Scientist: The target is a DUF4398 domain-containing protein from Pseudomonadaceae.

Target sequence: MVGGCANDPAPVEQLRLTEQALVQARAMGPEAPAELLQAEDKLRAAQAAMAVEDHREARMLAEQAELDARLAEVRLLNDRRQAQIDDLTRRIERLRQQLGEAR

Starting binder sequence: GGGTAATKAKKKEIKKLIKLNAKQNLKIVFGIDVDDDDDDINANDDDADRKLYAIFRMLNKLVDFFLLIHQ

Computed backbone of the complex, before any changes:
């Protein structure tokens, strides 16, 4: 019960960075991929650890939540960029076919 | 922490996807296909990671703006 880590500072800055990462990931759109849901769960668990002053556990969970949020953000952006590339590719091919038909 | 195998694997996956994003952006903006990329991202530098995320986000705002004005 009593931890020898009573000196561990509260991970206030890490929690702030994690919350910011979640805001940025949510801004990618309405989708909630598994990594985003995991990040939200881990942030809640980090906040629960803060409530019982388990700052080592809170920091660890907040760091993991930040990584999950970053992964969700990049994954959503990759999907969006691929869809944009696919759309542009189809437009270019359609124009090529129109030019070939005019010949 | 940041020392676990699972954490390192996740950081590596994120960097891999950021690299893919850069290739996607080059294709959208300049029509360039980048096949063999020599940039090895160093996984052991947290300061480099913070800079990478900042650059990633800044570049993607510019690509979004580029796409907006060409619509």
């Amino acid at each position: 019960m009593v931890g020898g880590c009573a000196n561990d500072p509260a991970p206030v800055e890490q929690l702030r960075l994690t919350e910011q990462a979640l805001v940025q990931a949510r801004a990618m759109g309405p989708e909630a991929p598994a990594e985003l849901l995991q990040a939200e769960d881990k942030l809640r668990a980090a906040q629960a650890a803060m409530a019982v002053e388990d700052h080592r556990e809170a920091r660890m969970l907040a760091e993991q939540a930040e990584l999950d949020a970053r992964l969700a953000e990049v994954r959503l952006l990759n999907d969006r960029r691929q869809a944009q590339i696919d759309d542009l590719t189809r437009r270019i091919e359609r124009l090529r076919q129109q030019l070939g038909e005019a010949r | 922490g940041g020392g676990t195998a699972a954490t390192k694997a996740k950081k590596k996956e994120i960097k891999k996807l950021i690299k893919l994003n850069a290739k996607q952006n080059l294709k959208i903006v300049f029509g360039i296909d980048v096949d063999d990329d020599d940039d090895d991202i160093n996984a052991n530098d947290d300061d480099a990671d913070r800079k990478l995320y900042a650059i990633f986000r800044m570049l993607n705002k510019l690509v979004d703006f580029f796409l907006l004005i060409h619509q």

Colleague: All structures and binding outcomes here come from computation, not from measurement.

Scientist: What happens when the binder takes L17R and Q24N?

Colleague: They are predicted to weaken binding greatly, leaving no reliable pose. In the binder's first helix, L17 rests against target V74, while Q24 hydrogen-bonds to target N78 and lies along R81 and I85. Arginine puts charge on a nonpolar contact and asparagine shortens the reach, so either could be responsible.

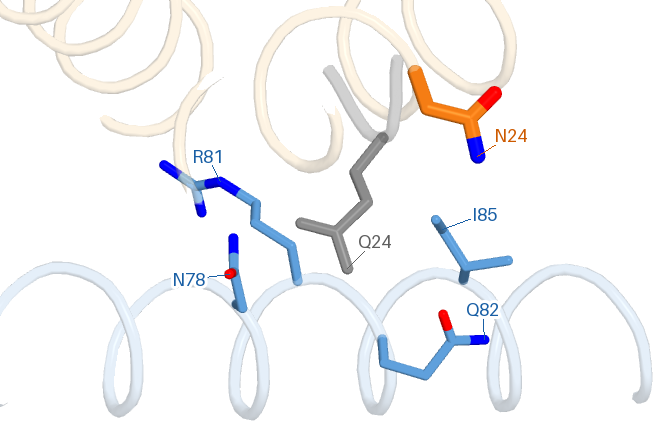
Q24N laid onto the earlier pose near target N78, R81 and I85, with the old side chain gray, the new one orange and target residues blue. Each close-up shows one of several predicted models, with close polar atoms joined by dashes; only those that persist from model to model count as bonds in the text.

Scientist: And E13D with N21F?

Colleague: Predicted binding weakens sharply, again without a dependable pose. Both positions lie in the first helix, where E13 grazes target L71 and R75, and N21 grazes L77, N78 and R81. Such light contacts don't explain the loss, though phenylalanine may fit poorly where a small amide sits.

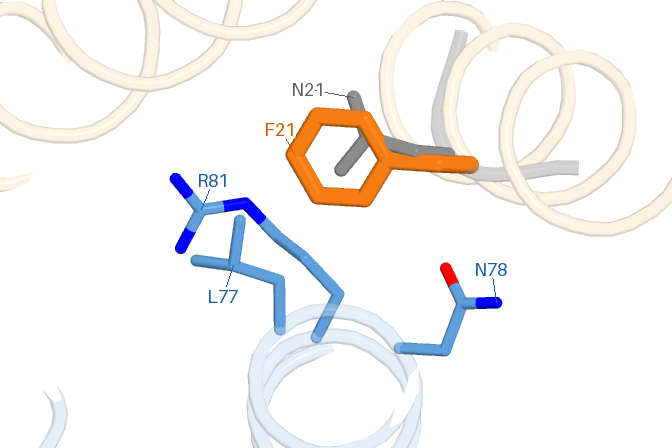
N21F beside target L77, N78 and R81.

Scientist: How about N21S and D64L?

Colleague: This candidate is predicted to weaken binding severely and cannot be placed with confidence. Binder D64, in the second helix, forms salt bridges with target R80 and R81, which leucine cannot make. Serine also removes the amide at 21, so the cause stays open.

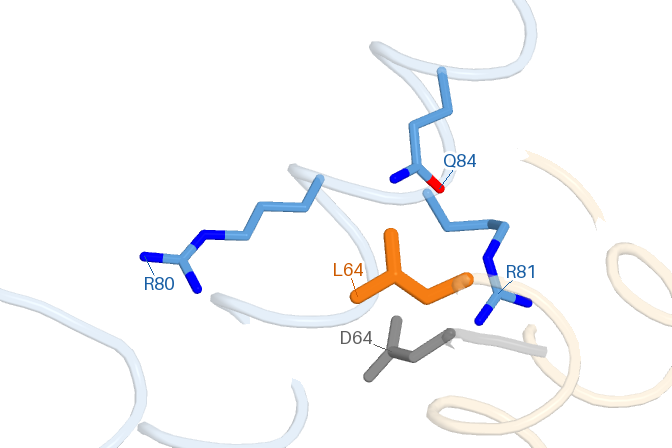
D64L near target R80, R81 and Q84.

Scientist: What do Q24L and F65L do?

Colleague: They are predicted to strengthen binding, and both carry forward into the running best. Binder L24 gives up glutamine's hydrogen bonds to target N78 but still nestles against N78, R81 and I85, while binder N21 gains a hydrogen bond to N78. Leucine plausibly suits I85 and the hydrocarbon stem of R81. Position 65 has no lasting target contact with either residue, but its contribution can't be separated out.

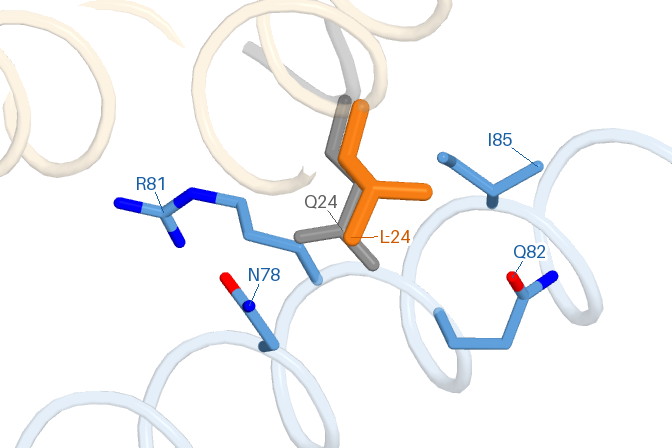
Q24L among target N78, R81, Q82 and I85.

Scientist: On that running best, what about L20I and L24P?

Colleague: A large weakening of binding is predicted. Position 20 only brushes target N78 either way. Proline at 24 retains just I85, and binder K27 and I28 lose contacts farther along the target helix. Proline lacks a backbone NH, so it may distort the binder's first helix.

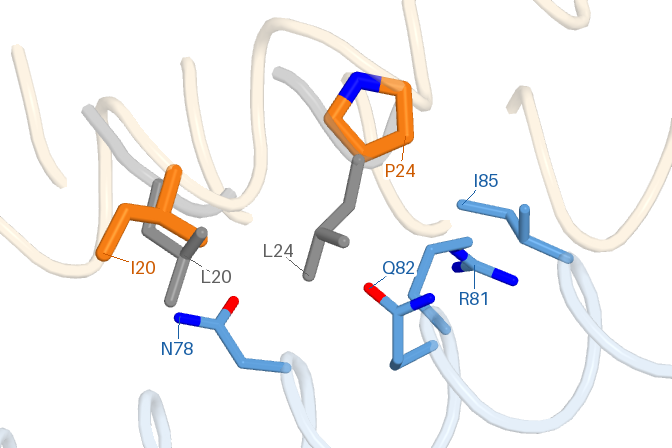
L24P and L20I near target N78, R81 and I85.

Scientist: What comes of I18S and Y53I?

Colleague: They are predicted to weaken binding substantially. Y53, in the binder's second helix, covers target R70, E73 and V74 and hydrogen-bonds to E73 and the R70 backbone. Isoleucine keeps only a contact with R70, suggesting that the ring and hydroxyl matter. Position 18 skims V74 before and after, though serine could also cost the binder some stability.

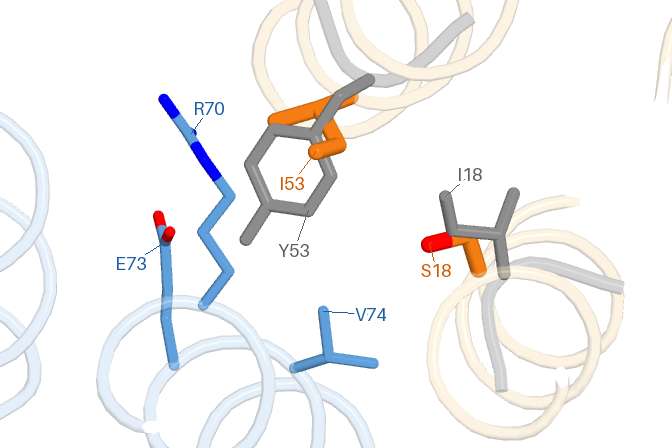
Y53I and I18S near target R70, E73 and V74.

Scientist: And R50K with Y53W?

Colleague: Binding is predicted to weaken, by a clear but smaller margin. Binder R50 has a salt bridge with target E66, whereas lysine finds no lasting partner. Tryptophan still covers target R70 and V74 but loses tyrosine's hydrogen bonds. A large ring may replace part of what tyrosine does.

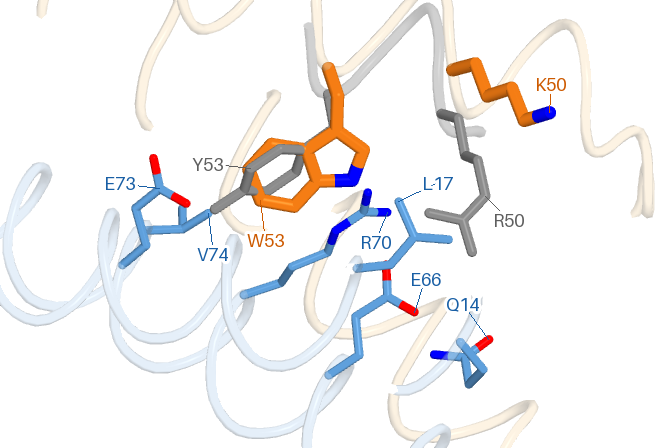
Y53W and R50K near target E66, R70, E73 and V74.

Scientist: How does the binder fare with N21D and L24I?

Colleague: The prediction is much weaker binding, with no trustworthy pose. Aspartate lacks the amide donor that binder N21 can offer target N78. Isoleucine branches close to the backbone and may fit N78, R81 and I85 less well than leucine does.

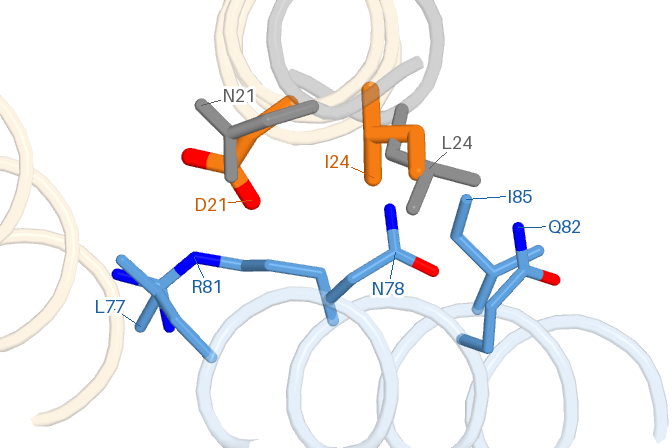
L24I and N21D near target N78, R81 and I85.

Scientist: What about L17E and V63E?

Colleague: Together they are predicted to weaken binding heavily. Binder E17 keeps leucine's contacts with target V74 and R75, adding a salt bridge to R75 and a side-chain hydrogen bond to N78. E63 lies against target R81, as valine does. These contacts don't explain the result, but stripping water from charged groups may cost more than the new bonds return.

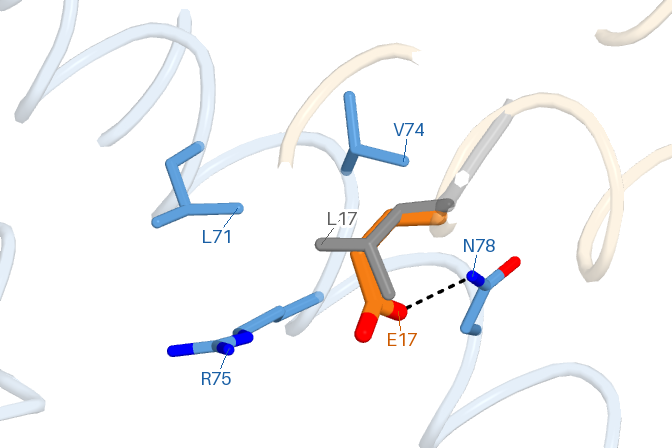
L17E among target L71, V74, R75 and N78.

Scientist: Suppose the edits are N21A and N60Q?

Colleague: Predicted binding becomes far weaker. Alanine at 21 loses the hydrogen bond to target N78. In the binder's second helix, N60 touches target L77 and hydrogen-bonds to R81 through both side chain and backbone, while the longer glutamine keeps only L77. Both losses could contribute.

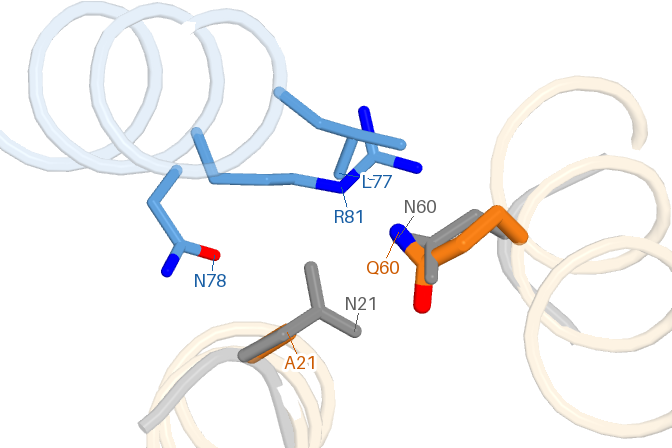
N60Q and N21A beside target L77, N78 and R81.

Scientist: What follows from E13D and R57H?

Colleague: Binding is predicted to stay about the same, and the running best stands. The shorter binder D13 loses its contact with target L71 and its salt bridge to R75. In the second helix, H57 trades arginine's salt bridge with target E73 for hydrogen bonds to E73 and the target's Q24. Both positions may be tolerant, or the effects may cancel.

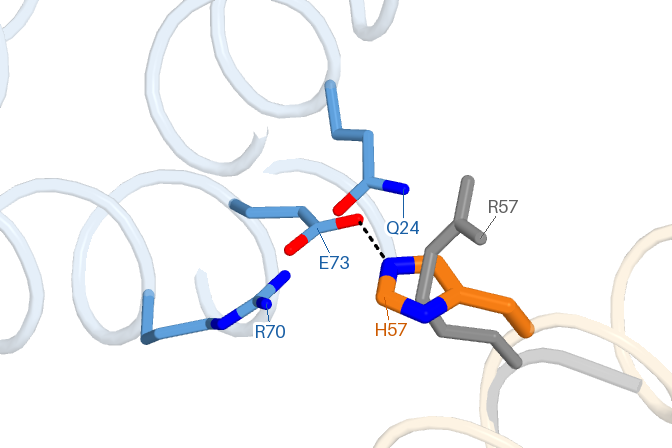
R57H near target Q24, R70 and E73.

Scientist: And N21D paired with D64N?

Colleague: That pair is predicted to weaken binding considerably. Binder D21 loses the hydrogen bond to target N78, and N64 offers only a hydrogen bond to R81 in place of salt bridges to R80 and R81. Both edits nearly preserve shape, which points to charge and hydrogen bonding as the cause.

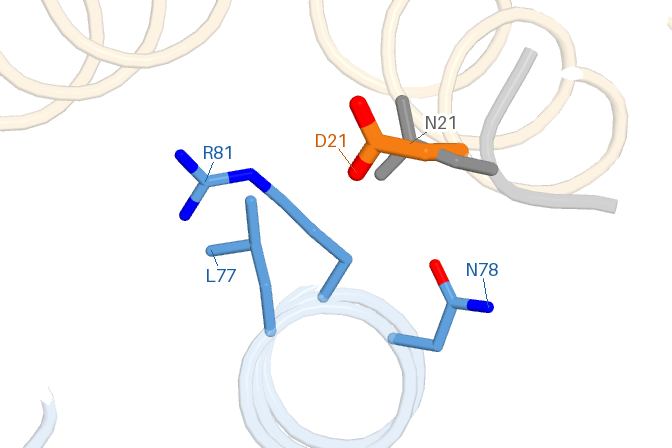
N21D beside target L77, N78 and R81.

Scientist: What about K12A with N60Q?

Colleague: A steep weakening of binding is predicted. Binder position 12 stays clear of the target. This time Q60 keeps L77 and a side-chain hydrogen bond to target R81, but the bond from its backbone is again missing. Asparagine's shorter length may set the spacing here, although an indirect effect of K12A remains possible.

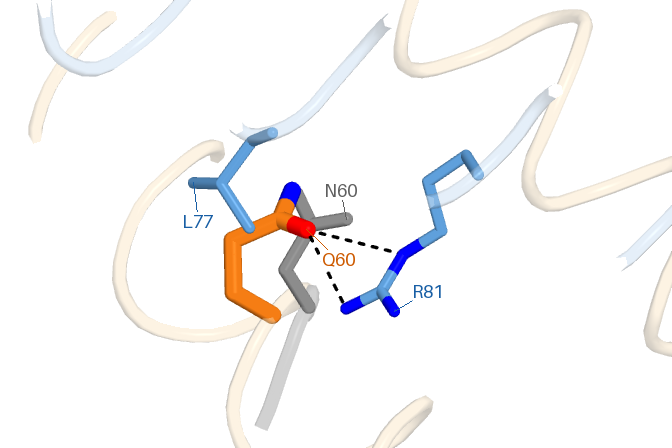
N60Q next to target L77 and R81.

Scientist: How do I14Q and N60L turn out?

Colleague: They are predicted to weaken binding drastically, and the pose becomes uncertain. Binder I14 sits against target L67 and L71, a greasy patch that probably disfavors glutamine. Leucine at 60, meanwhile, has no side-chain group to hydrogen-bond with target R81.

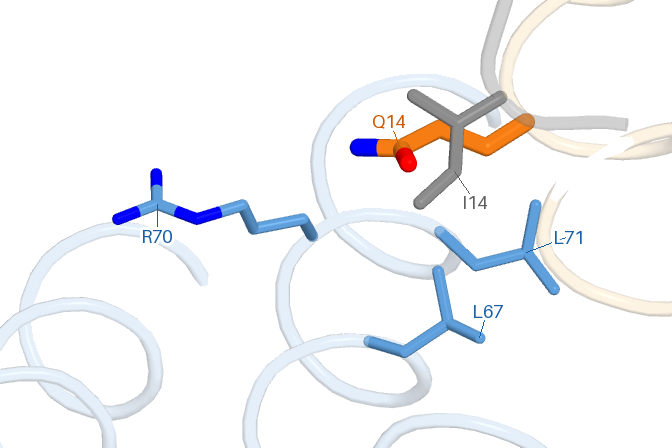
I14Q near target L67, R70 and L71.

Scientist: And Y53D with L67S in the binder?

Colleague: Predicted binding weakens a great deal. Binder D53 forms a salt bridge with target R70 but gives up tyrosine's broad coverage, and binder R50 loses its bridge to E66. Position 67 is marginal, brushing target R81 and Q84 before and only Q84 after. A charge pair seems a poor substitute for the ring.

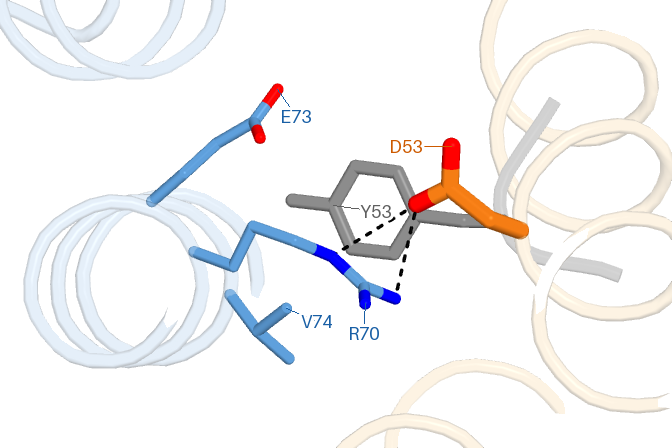
Y53D near target R70, E73 and V74.

Scientist: What is the result of K10H and Y53A?

Colleague: This candidate is predicted to weaken binding by a wide margin. Binder K10 lies across target L67 and L71 and forms a salt bridge with D68, despite the like charge of nearby K42. Histidine keeps L67 and makes only a hydrogen bond to D68. Alanine at 53 hardly reaches target R70, so both helices lose contacts.

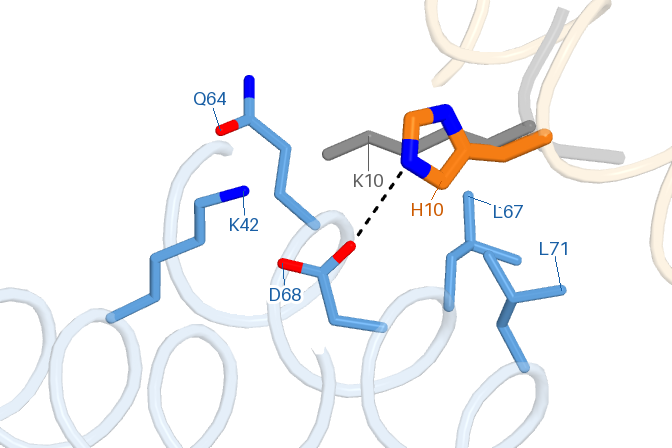
K10H among target K42, L67, D68 and L71.

Scientist: What about A5P and F56M?

Colleague: They are predicted to strengthen binding, and both join the running best. In the second helix, binder M56 keeps phenylalanine's contact with target V74 but drops L77. Binder L20 now meets target N78, and binder R50 reaches the target's Q14 and L17. Flexible methionine may let the helices settle differently. Position 5 has no lasting target contact, but proline can suit the start of a helix, so neither edit earns sole credit.

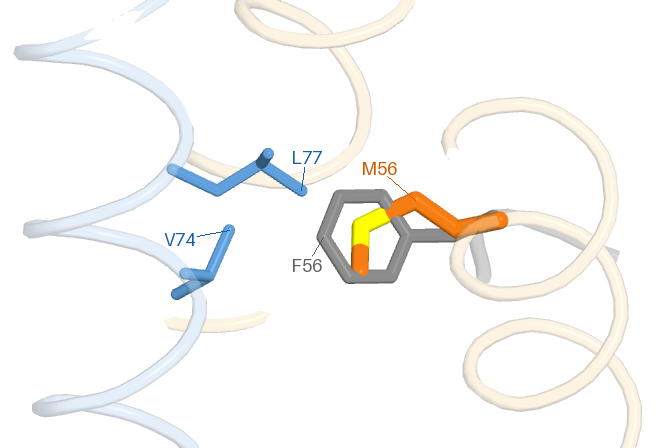
F56M beside target V74 and L77.

Scientist: And K8R with V63T?

Colleague: Binding is predicted to weaken, so neither edit is kept. Binder position 8 makes no lasting target contact, and threonine at 63 touches target R81 as valine does. Elsewhere, binder E13, I28 and R50 lose contacts with target L71, Q84 and Q14, respectively. The local contacts don't account for this, though a polar group may be unwelcome against the stem of R81.

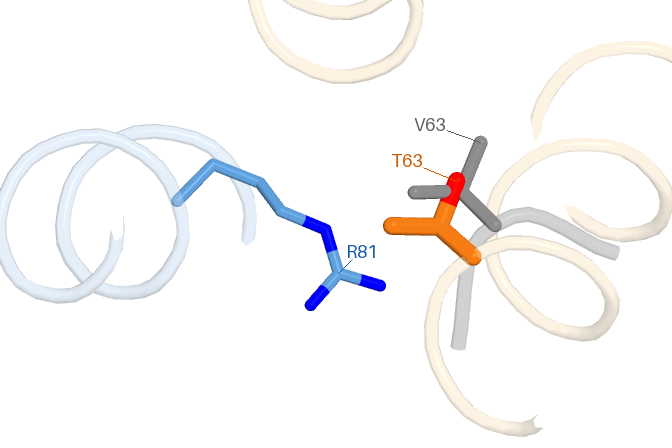
V63T next to target R81.

Scientist: Which design is best overall?

Colleague: The one carrying A5P, Q24L, F56M and F65L. It has a confidently modelled interface and is predicted to bind more strongly than the start.

Final sequence: GGGTPATKAKKKEIKKLIKLNAKLNLKIVFGIDVDDDDDDINANDDDADRKLYAIMRMLNKLVDLFLLIHQ

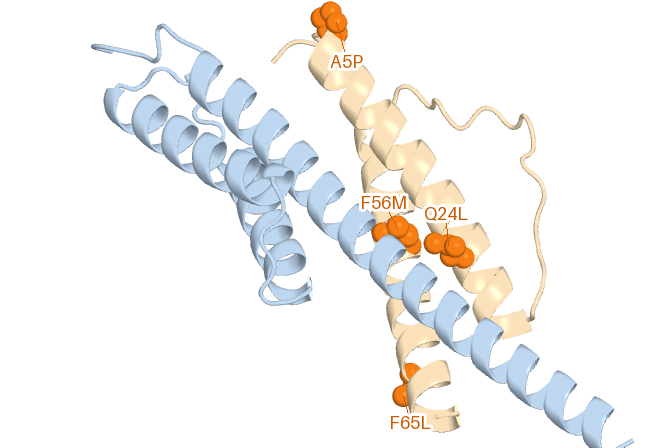
The final complex, with the target pale blue, the binder pale orange and side chains that differ from the start as orange spheres.

Scientist: So what does this target want from a binder?

Colleague: The predictions favor two helices laying nonpolar side chains along the target's L67 to L88 stretch. On the binder, that means I14 against L67 and L71, L17 and M56 against V74, L24 and I28 around I85, and V63 against R81.

They also favor closely fitted polar partners: binder N21 for target N78, N60 for R81, and Y53 with its ring and hydroxyl for R70 and E73. Binder K10, R50 and D64 supply opposite charges for target D68, E66 and R81. Positions 13 and 57 appear more forgiving.

Every candidate that replaces N21, Y53 or N60 has weaker predicted binding, so those residues look worth keeping. The predictions also argue against proline in the middle of a helix, charged or polar groups at 14, 17 and 63, and removing the negative charge at 64. Since the edits come in pairs, each single-position preference remains an inference.